# A nanobody against an Amycolatopsis anti-sigma factor antagonist

The surface this nanobody covers is formed by helices and neighboring loops of an anti-sigma factor antagonist from Amycolatopsis. It mixes hydrophobic side chains with small polar ones and several charges.

Target sequence: MDDATRAGSPLLRISHRCVGTTHVIEVAGEVDAATAPELGRAAGPEFVDPAVAGLVVDLTGVGFIDSAGLTMLARLHSRTRERGAAFTVVAATHAVKRALRITGLDELFTVASELDGDLRPE

Starting nanobody: EVQLVESGGGLVQPGGSLRLSCAASGVTFSNVVVGWFRQAPGKGREFVATHITSSYGSRTNYADSVKGRFTISRDNAGNSVYLQMNSLRAEDTAVYYCLFFTQVGGRRPHLYDYWGQGTQVTVSS

In silico complex, binder last:
Amino acid sequence: MDDATRAGSPLLRISHRCVGTTHVIEVAGEVDAATAPELGRAAGPEFVDPAVAGLVVDLTGVGFIDSAGLTMLARLHSRTRERGAAFTVVAATHAVKRALRITGLDELFTVASELDGDLRPE
Amino acid sequence: EVQLVESGGGLVQPGGSLRLSCAASGVTFSNVVVGWFRQAPGKGREFVATHITSSYGSRTNYADSVKGRFTISRDNAGNSVYLQMNSLRAEDTAVYYCLFFTQVGGRRPHLYDYWGQGTQVTVSS
Repeated sequence: MDDATRAGSPLLRISHRCVGTTHVIEVAGEVDAATAPELGRAAGPEFVDPAVAGLVVDLTGVGFIDSAGLTMLARLHSRTRERGAAFTVVAATHAVKRALRITGLDELFTVASELDGDLRPE
Repeated sequence: EVQLVESGGGLVQPGGSLRLSCAASGVTFSNVVVGWFRQAPGKGREFVATHITSSYGSRTNYADSVKGRFTISRDNAGNSVYLQMNSLRAEDTAVYYCLFFTQVGGRRPHLYDYWGQGTQVTVSS
């Protein structure tokens, strides 16, 4: 029963935009083994213009992330670096900040507590 | 109840090696982050190494200060994590804590972090 109402429903919501040379992926909900593939698709090569100099993954709306979600972020970081582009994660919730600190990924990624004003929608 | 028992600390001369072990009991883990943190006297607890296991594979991450000298590993069958520390330096002196960070629960799991009590590593001539 519960699975039917959530099979097509977004435990994860994603929006995309480009601001100058930066691609911003805004994410809300939960990033786990069931939803991480959607994040991967949204931030993969299909959504990153070769002219884009940076990828920002905005996790402000994310209340839960597990090892599958963290692995996906690390993969996106690696792929973005291979293209010579910058990779930034916006982390505001306690759950996400703690997960990044515990894995040491906050020393690997550029992590901000909020979107840069230049990147916010106007 | 989950319990973590660290071992393998001790006194060693600069340039020496130690292998730290951390055994977990009380749960079976999958899709887990395991790692090591350390705390030197008068300083905050700092990240040392982590091993992330997930359905997308595994990854390791190391603090820059230990890359090339320390290796994290784990034994899934034994629920143990290890830290091989080579080429030890005086600045590696600290209490080392192991960490298991894993999900608990069904469809809406919660992440829990479990910490050991620490094992002392002293690097001194």

All structures and binding changes here come from computer prediction, not from the lab. Numbering runs sequentially along each chain, with no antibody scheme. Every mutation is in the binder, and each design is compared with its parent, the best design up to that point.

## Contacts from CDR2 and CDR3

Q: In CDR2, Tyr56 hydrogen-bonds to the backbone of target Ala33 and lies against target Ala36, Pro37, Ala68 and Met72. Suppose we mutate tyrosine 56 to histidine. Is that an upgrade?

A: No, a large predicted downgrade, with no reliable binding pose. Histidine is more polar and probably suits this hydrophobic patch poorly.

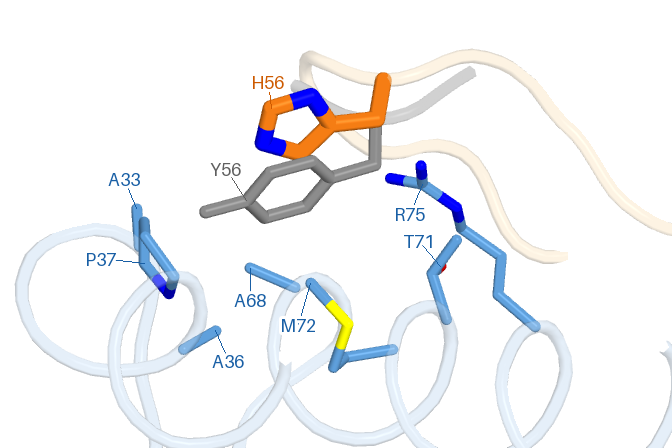
Tyrosine 56 to histidine, overlaid on the parent's pose near target Ala33, Pro37 and Met72, with the old side chain gray, the new one orange and target residues blue. Only one of the repeated predictions is pictured each time, with dashes for its possible hydrogen bonds; the discussion ignores those that don't recur across predictions.

Q: In CDR3, Phe101 rests on target Ala99 and Ile102, while Arg107 has no steady partner. Does mutating phenylalanine 101 to aspartate and arginine 107 to histidine make a poorer binder?

A: Yes, far poorer in the model, which cannot place it with confidence. Losing the aromatic cover over Ile102 is a plausible cause, though neither mutation is tested alone.

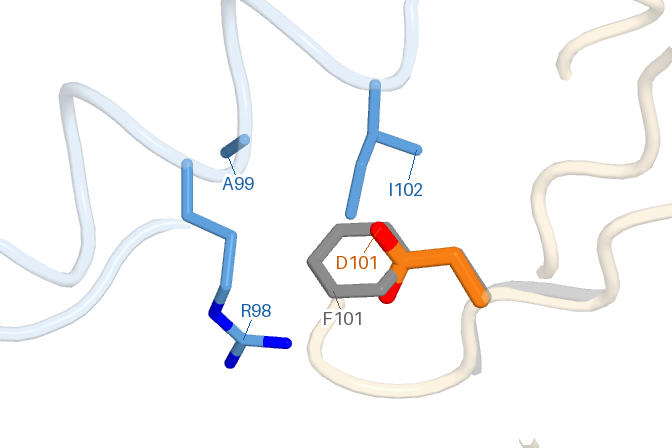
Phenylalanine 101 to aspartate, overlaid on the parent's pose beside target Ala99 and Ile102.

Q: Ser54 in CDR2 touches target Ala68 and hydrogen-bonds to target Thr71. Leu111 in CDR3 meets target Phe64 and Asp66. Would serine 54 to threonine with leucine 111 to isoleucine be a gain or a loss?

A: A large predicted loss, leaving the pose uncertain. Both new side chains branch next to the backbone, and either could crowd a close fit.

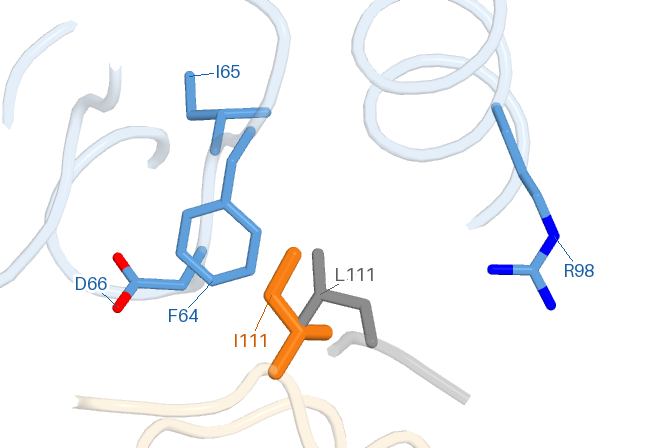
Leucine 111 to isoleucine beside target Phe64 and Asp66.

## Around target Thr103, Thr71 and Glu30

Q: Thr50 in CDR2 sits against target Thr103. What is the verdict on threonine 50 to alanine?

A: Strongly unfavorable: computed binding is much weaker, and no dependable pose emerges. Alanine lacks threonine's hydroxyl and methyl group, so it may leave a gap against Thr103.

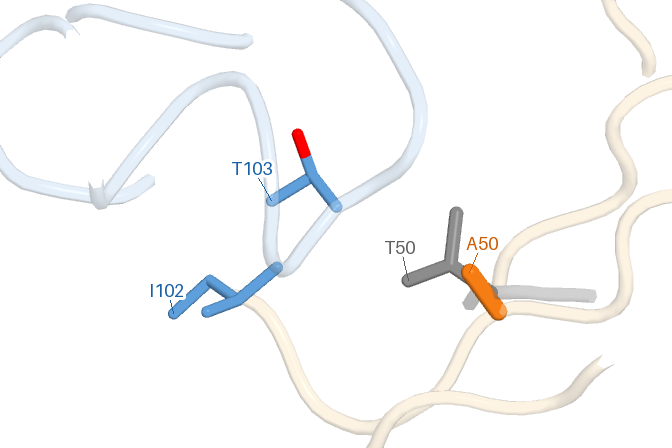
Threonine 50 to alanine near target Ile102 and Thr103.

Q: Ser54 bonds to target Thr71, and Phe101 covers target Ala99 and Ile102. After serine 54 to aspartate and phenylalanine 101 to leucine, how well does the nanobody bind?

A: Much less well, the model predicts, and its placement is doubtful. Aspartate brings charge into a close contact, while leucine offers less surface than the ring. Either could be responsible.

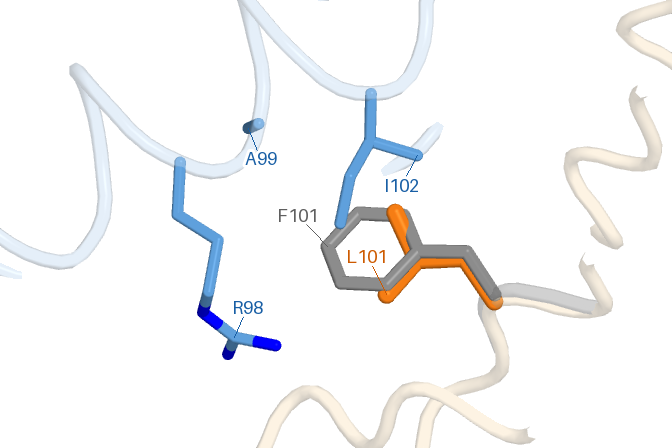
Phenylalanine 101 to leucine, overlaid on the parent's pose near target Arg98, Ala99 and Ile102.

Q: Thr53 in CDR2 only grazes target Ser67, next to where Ser54 meets target Ala68 and Thr71. Suppose we mutate threonine 53 to alanine and serine 54 to leucine. Is that an upgrade?

A: No, a steep predicted downgrade, without a trustworthy pose. Leucine is bulkier than serine and cannot supply its side-chain hydrogen bond, though the alanine may also contribute.

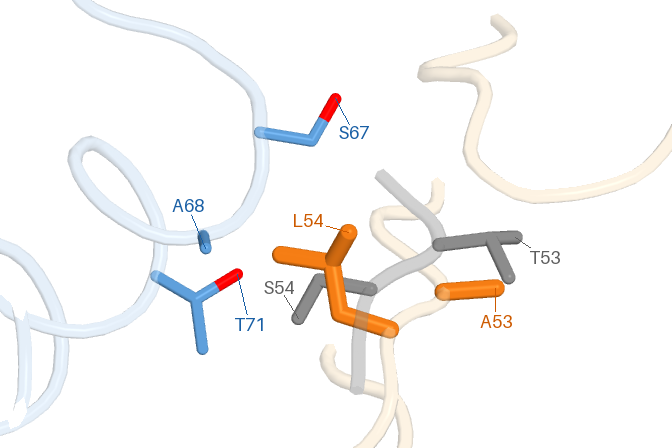
Threonine 53 to alanine and serine 54 to leucine beside target Ser67, Ala68 and Thr71.

Q: Arg108 in CDR3 forms a salt bridge with target Glu30. Does arginine 108 to leucine give a poorer binder?

A: Yes, a much poorer one by prediction, with no settled pose. Leucine cannot pair with glutamate, so the charge may help hold CDR3 in place.

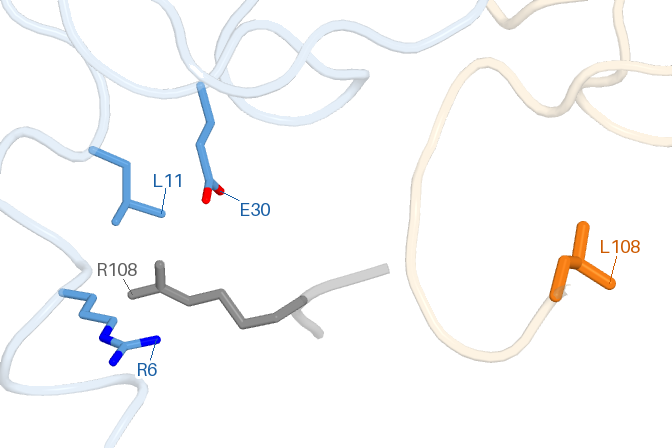
Arginine 108 to leucine, overlaid on the parent's pose near target Arg6, Leu11 and Glu30.

Q: Ser54 lies against target Ala68 and Thr71. Would serine 54 to arginine, on its own, be a gain or a loss?

A: A heavy computed loss, and the model finds no convincing way to dock it. A long, charged side chain probably does not fit where a small hydroxyl meets the helix.

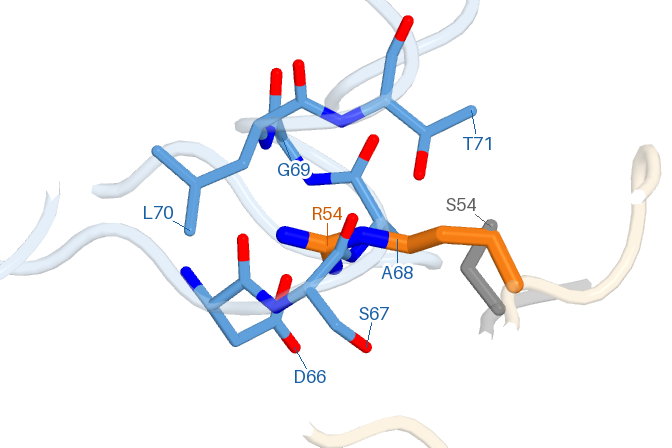
Serine 54 to arginine, overlaid on the parent's pose beside target Ser67, Ala68 and Thr71.

## Near target Met72, Arg98 and Phe64

Q: Tyr56 spans the target patch from Ala33 to Met72. Asp113 in CDR3 forms a salt bridge with target Arg98 and touches target Ile102. What is the verdict on tyrosine 56 to leucine with aspartate 113 to glutamate?

A: Strongly favorable: predicted binding is much stronger, and this design becomes the parent. Leu56 gives up target Ala33, Ala36 and Pro37 and settles against Ala68, Thr71 and Met72, with its backbone hydrogen-bonding to target Arg75. Glu113 keeps both of aspartate's contacts, and framework Trp115 now reaches target Ile102.

Leucine may fit the helix more snugly, and glutamate's extra length may ease the salt bridge, but the credit cannot be divided. The gain comes even though binder Arg59 now lies close to the like-charged target Arg75.

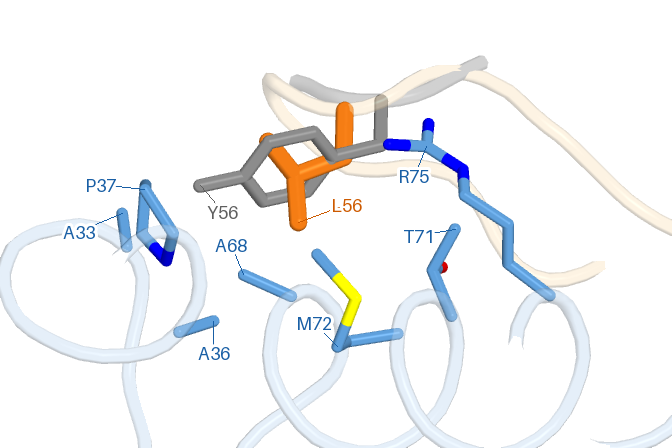
Tyrosine 56 to leucine beside target Ala68, Thr71, Met72 and Arg75.

Q: Gln103 in CDR3 just brushes target Phe64. After glutamine 103 to histidine, how well does the nanobody bind?

A: Less well than the parent, by prediction. His103 makes fuller contact with Phe64, but binder Trp115 loses target Ile102. The ring may nudge CDR3, trading one contact for another.

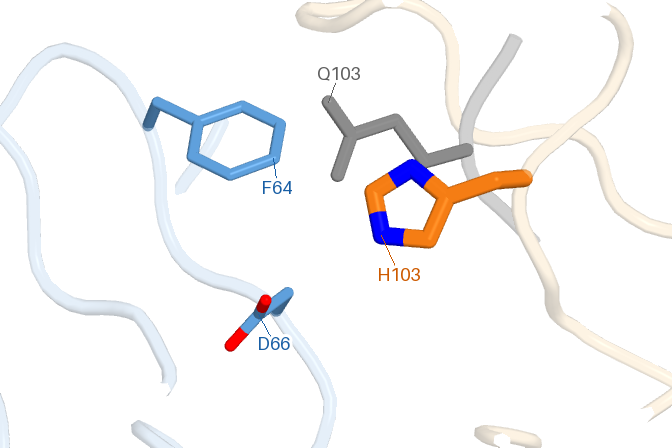
Glutamine 103 to histidine near target Phe64 and Asp66.

## The CDR2 loop

Q: In this parent, Ile52 touches target Ser67 and Thr103, while Ser54 touches target Ser67 and Ala68 and bonds to Thr71. Suppose we mutate isoleucine 52 to phenylalanine and serine 54 to aspartate. Is that an upgrade?

A: No, a major predicted downgrade, with an unreliable pose. The ring may be too large for the space between the target's helices, and aspartate again adds charge at position 54.

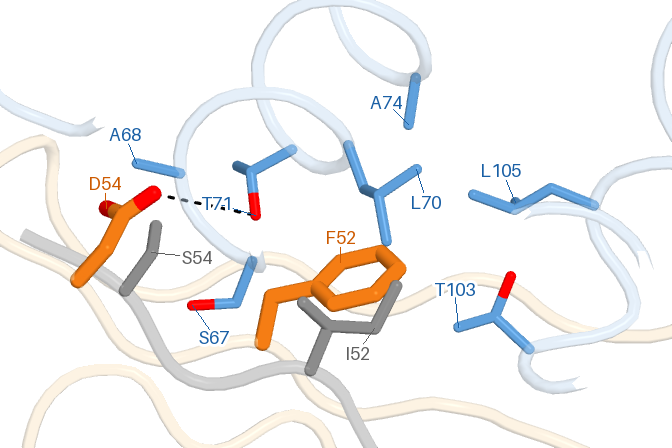
Isoleucine 52 to phenylalanine and serine 54 to aspartate near target Ser67, Thr71 and Thr103.

Q: Ile52 bridges target Ser67 and Thr103, and Ser55 lightly touches target Ala33 and Ala68. Does isoleucine 52 to arginine with serine 55 to proline make a poorer binder?

A: Yes, far poorer in the model, and its position is unresolved. Arginine could overfill the same space, or proline could distort the loop.

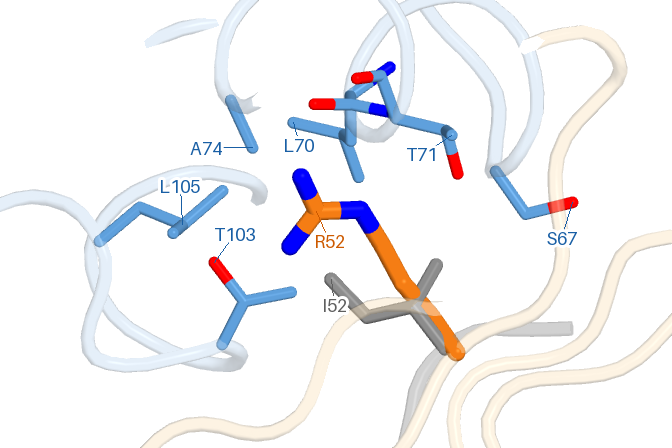
Isoleucine 52 to arginine, overlaid on the parent's pose near target Ser67, Leu70 and Thr103.

Q: Thr50 now both touches target Thr103 and hydrogen-bonds to its backbone, while Ser55 skims target Ala33 and Ala68. Would threonine 50 to serine with serine 55 to arginine be a gain or a loss?

A: A large predicted loss, with no credible pose. Serine keeps the hydroxyl but, like alanine, lacks threonine's branching methyl. That group may matter, although the arginine could equally be at fault.

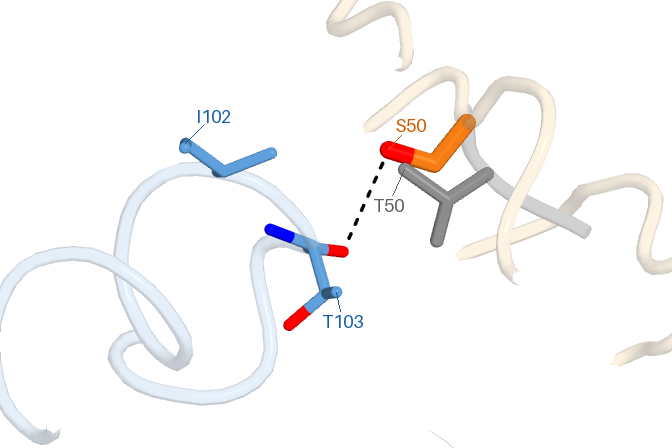
Threonine 50 to serine beside target Ile102 and Thr103.

Q: Gly57 makes only glancing contact with target Thr71. What is the verdict on glycine 57 to isoleucine?

A: Strongly unfavorable: computed binding is much weaker, and the pose is unclear. So light a contact explains little, but the loop may need glycine's flexibility or small size.

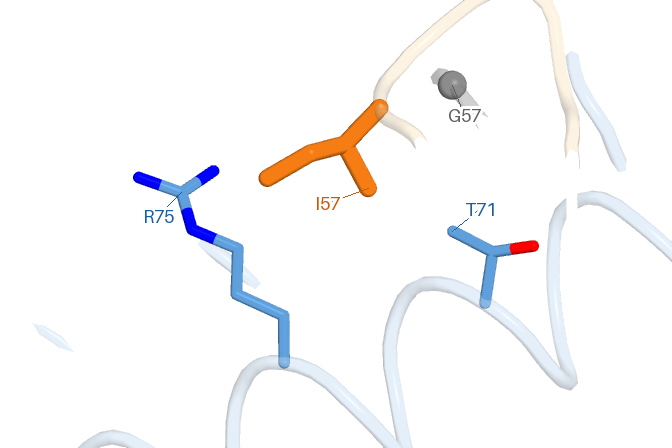
Glycine 57 to isoleucine near target Thr71 and Arg75.

## Target Phe64 to Ser67

Q: Leu111 rests on target Phe64, and its backbone hydrogen-bonds to target Arg98. After leucine 111 to asparagine, how well does the nanobody bind?

A: Better than before, the model predicts, so this becomes the parent. Asn111 loses the Arg98 bond but keeps Phe64 and hydrogen-bonds to the backbone of target Ile65. Its amide probably satisfies a backbone group that neither leucine's nor isoleucine's side chain can.

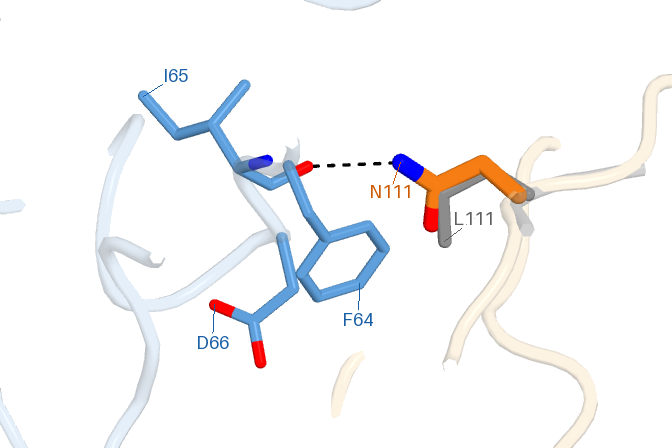
Leucine 111 to asparagine beside target Phe64, Ile65 and Asp66.

Q: Val32 in CDR1 grazes target Ser67, and Gln103 now lies against target Phe64. Suppose we mutate valine 32 to serine and glutamine 103 to arginine. Is that an upgrade?

A: No, a large predicted downgrade. Arg103 keeps Phe64 and forms salt bridges with target Asp32 and Asp66, and the backbone of binder Ser32 bonds to target Ser67. But the pose shifts: binder Ile52 loses target Thr103, and binder Ser54 loses both target Ser67 and its bond to Thr71. The new bonds apparently fail to repay what CDR2 gives up.

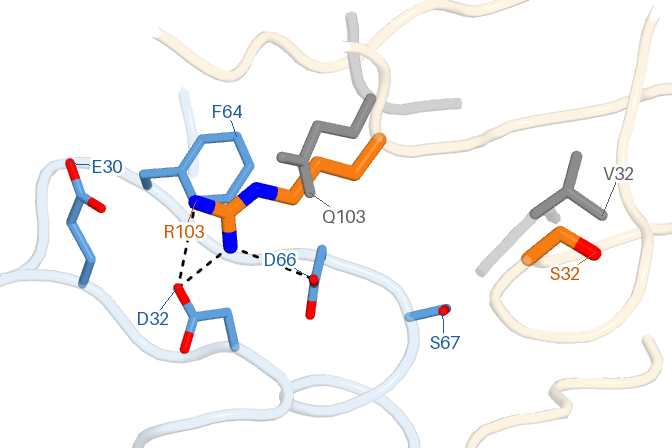
Valine 32 to serine and glutamine 103 to arginine near target Asp32, Phe64, Asp66 and Ser67.

## The whole interface

The best design carries tyrosine 56 to leucine, leucine 111 to asparagine and aspartate 113 to glutamate. It is predicted to bind far better than the starting nanobody, with a confidently modelled interface.

Final sequence: EVQLVESGGGLVQPGGSLRLSCAASGVTFSNVVVGWFRQAPGKGREFVATHITSSLGSRTNYADSVKGRFTISRDNAGNSVYLQMNSLRAEDTAVYYCLFFTQVGGRRPHNYEYWGQGTQVTVSS

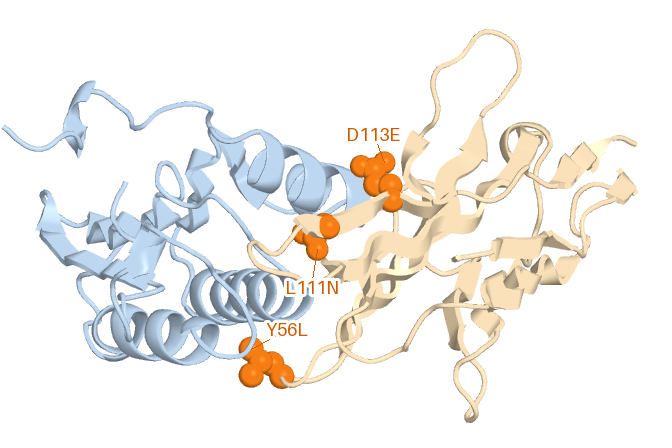
The final complex, with the target pale blue, the binder pale orange and the side chains that differ from the start as orange spheres.

The predictions favor hydrophobic cover for target Ile102, supplied by binder Phe37, Leu99, Phe101 and Trp115. In CDR2, they favor Thr50 and Ile52 against target Thr103, a small hydroxyl at 54 for target Thr71, a hydrophobic leucine at 56 by target Met72, and glycine at 57.

In CDR3, they favor an amide at 111 for the backbone of target Ile65, an acid at 113 for target Arg98, and keeping Gln103. Arg108 also seems worth keeping, though its salt bridge is not among the final contacts.

They argue against bulk or charge at binder positions 52 and 54 and against shrinking 50 or 101, although much of that evidence comes from paired mutations. They also argue against new contacts that come at the cost of CDR2's hold on the target.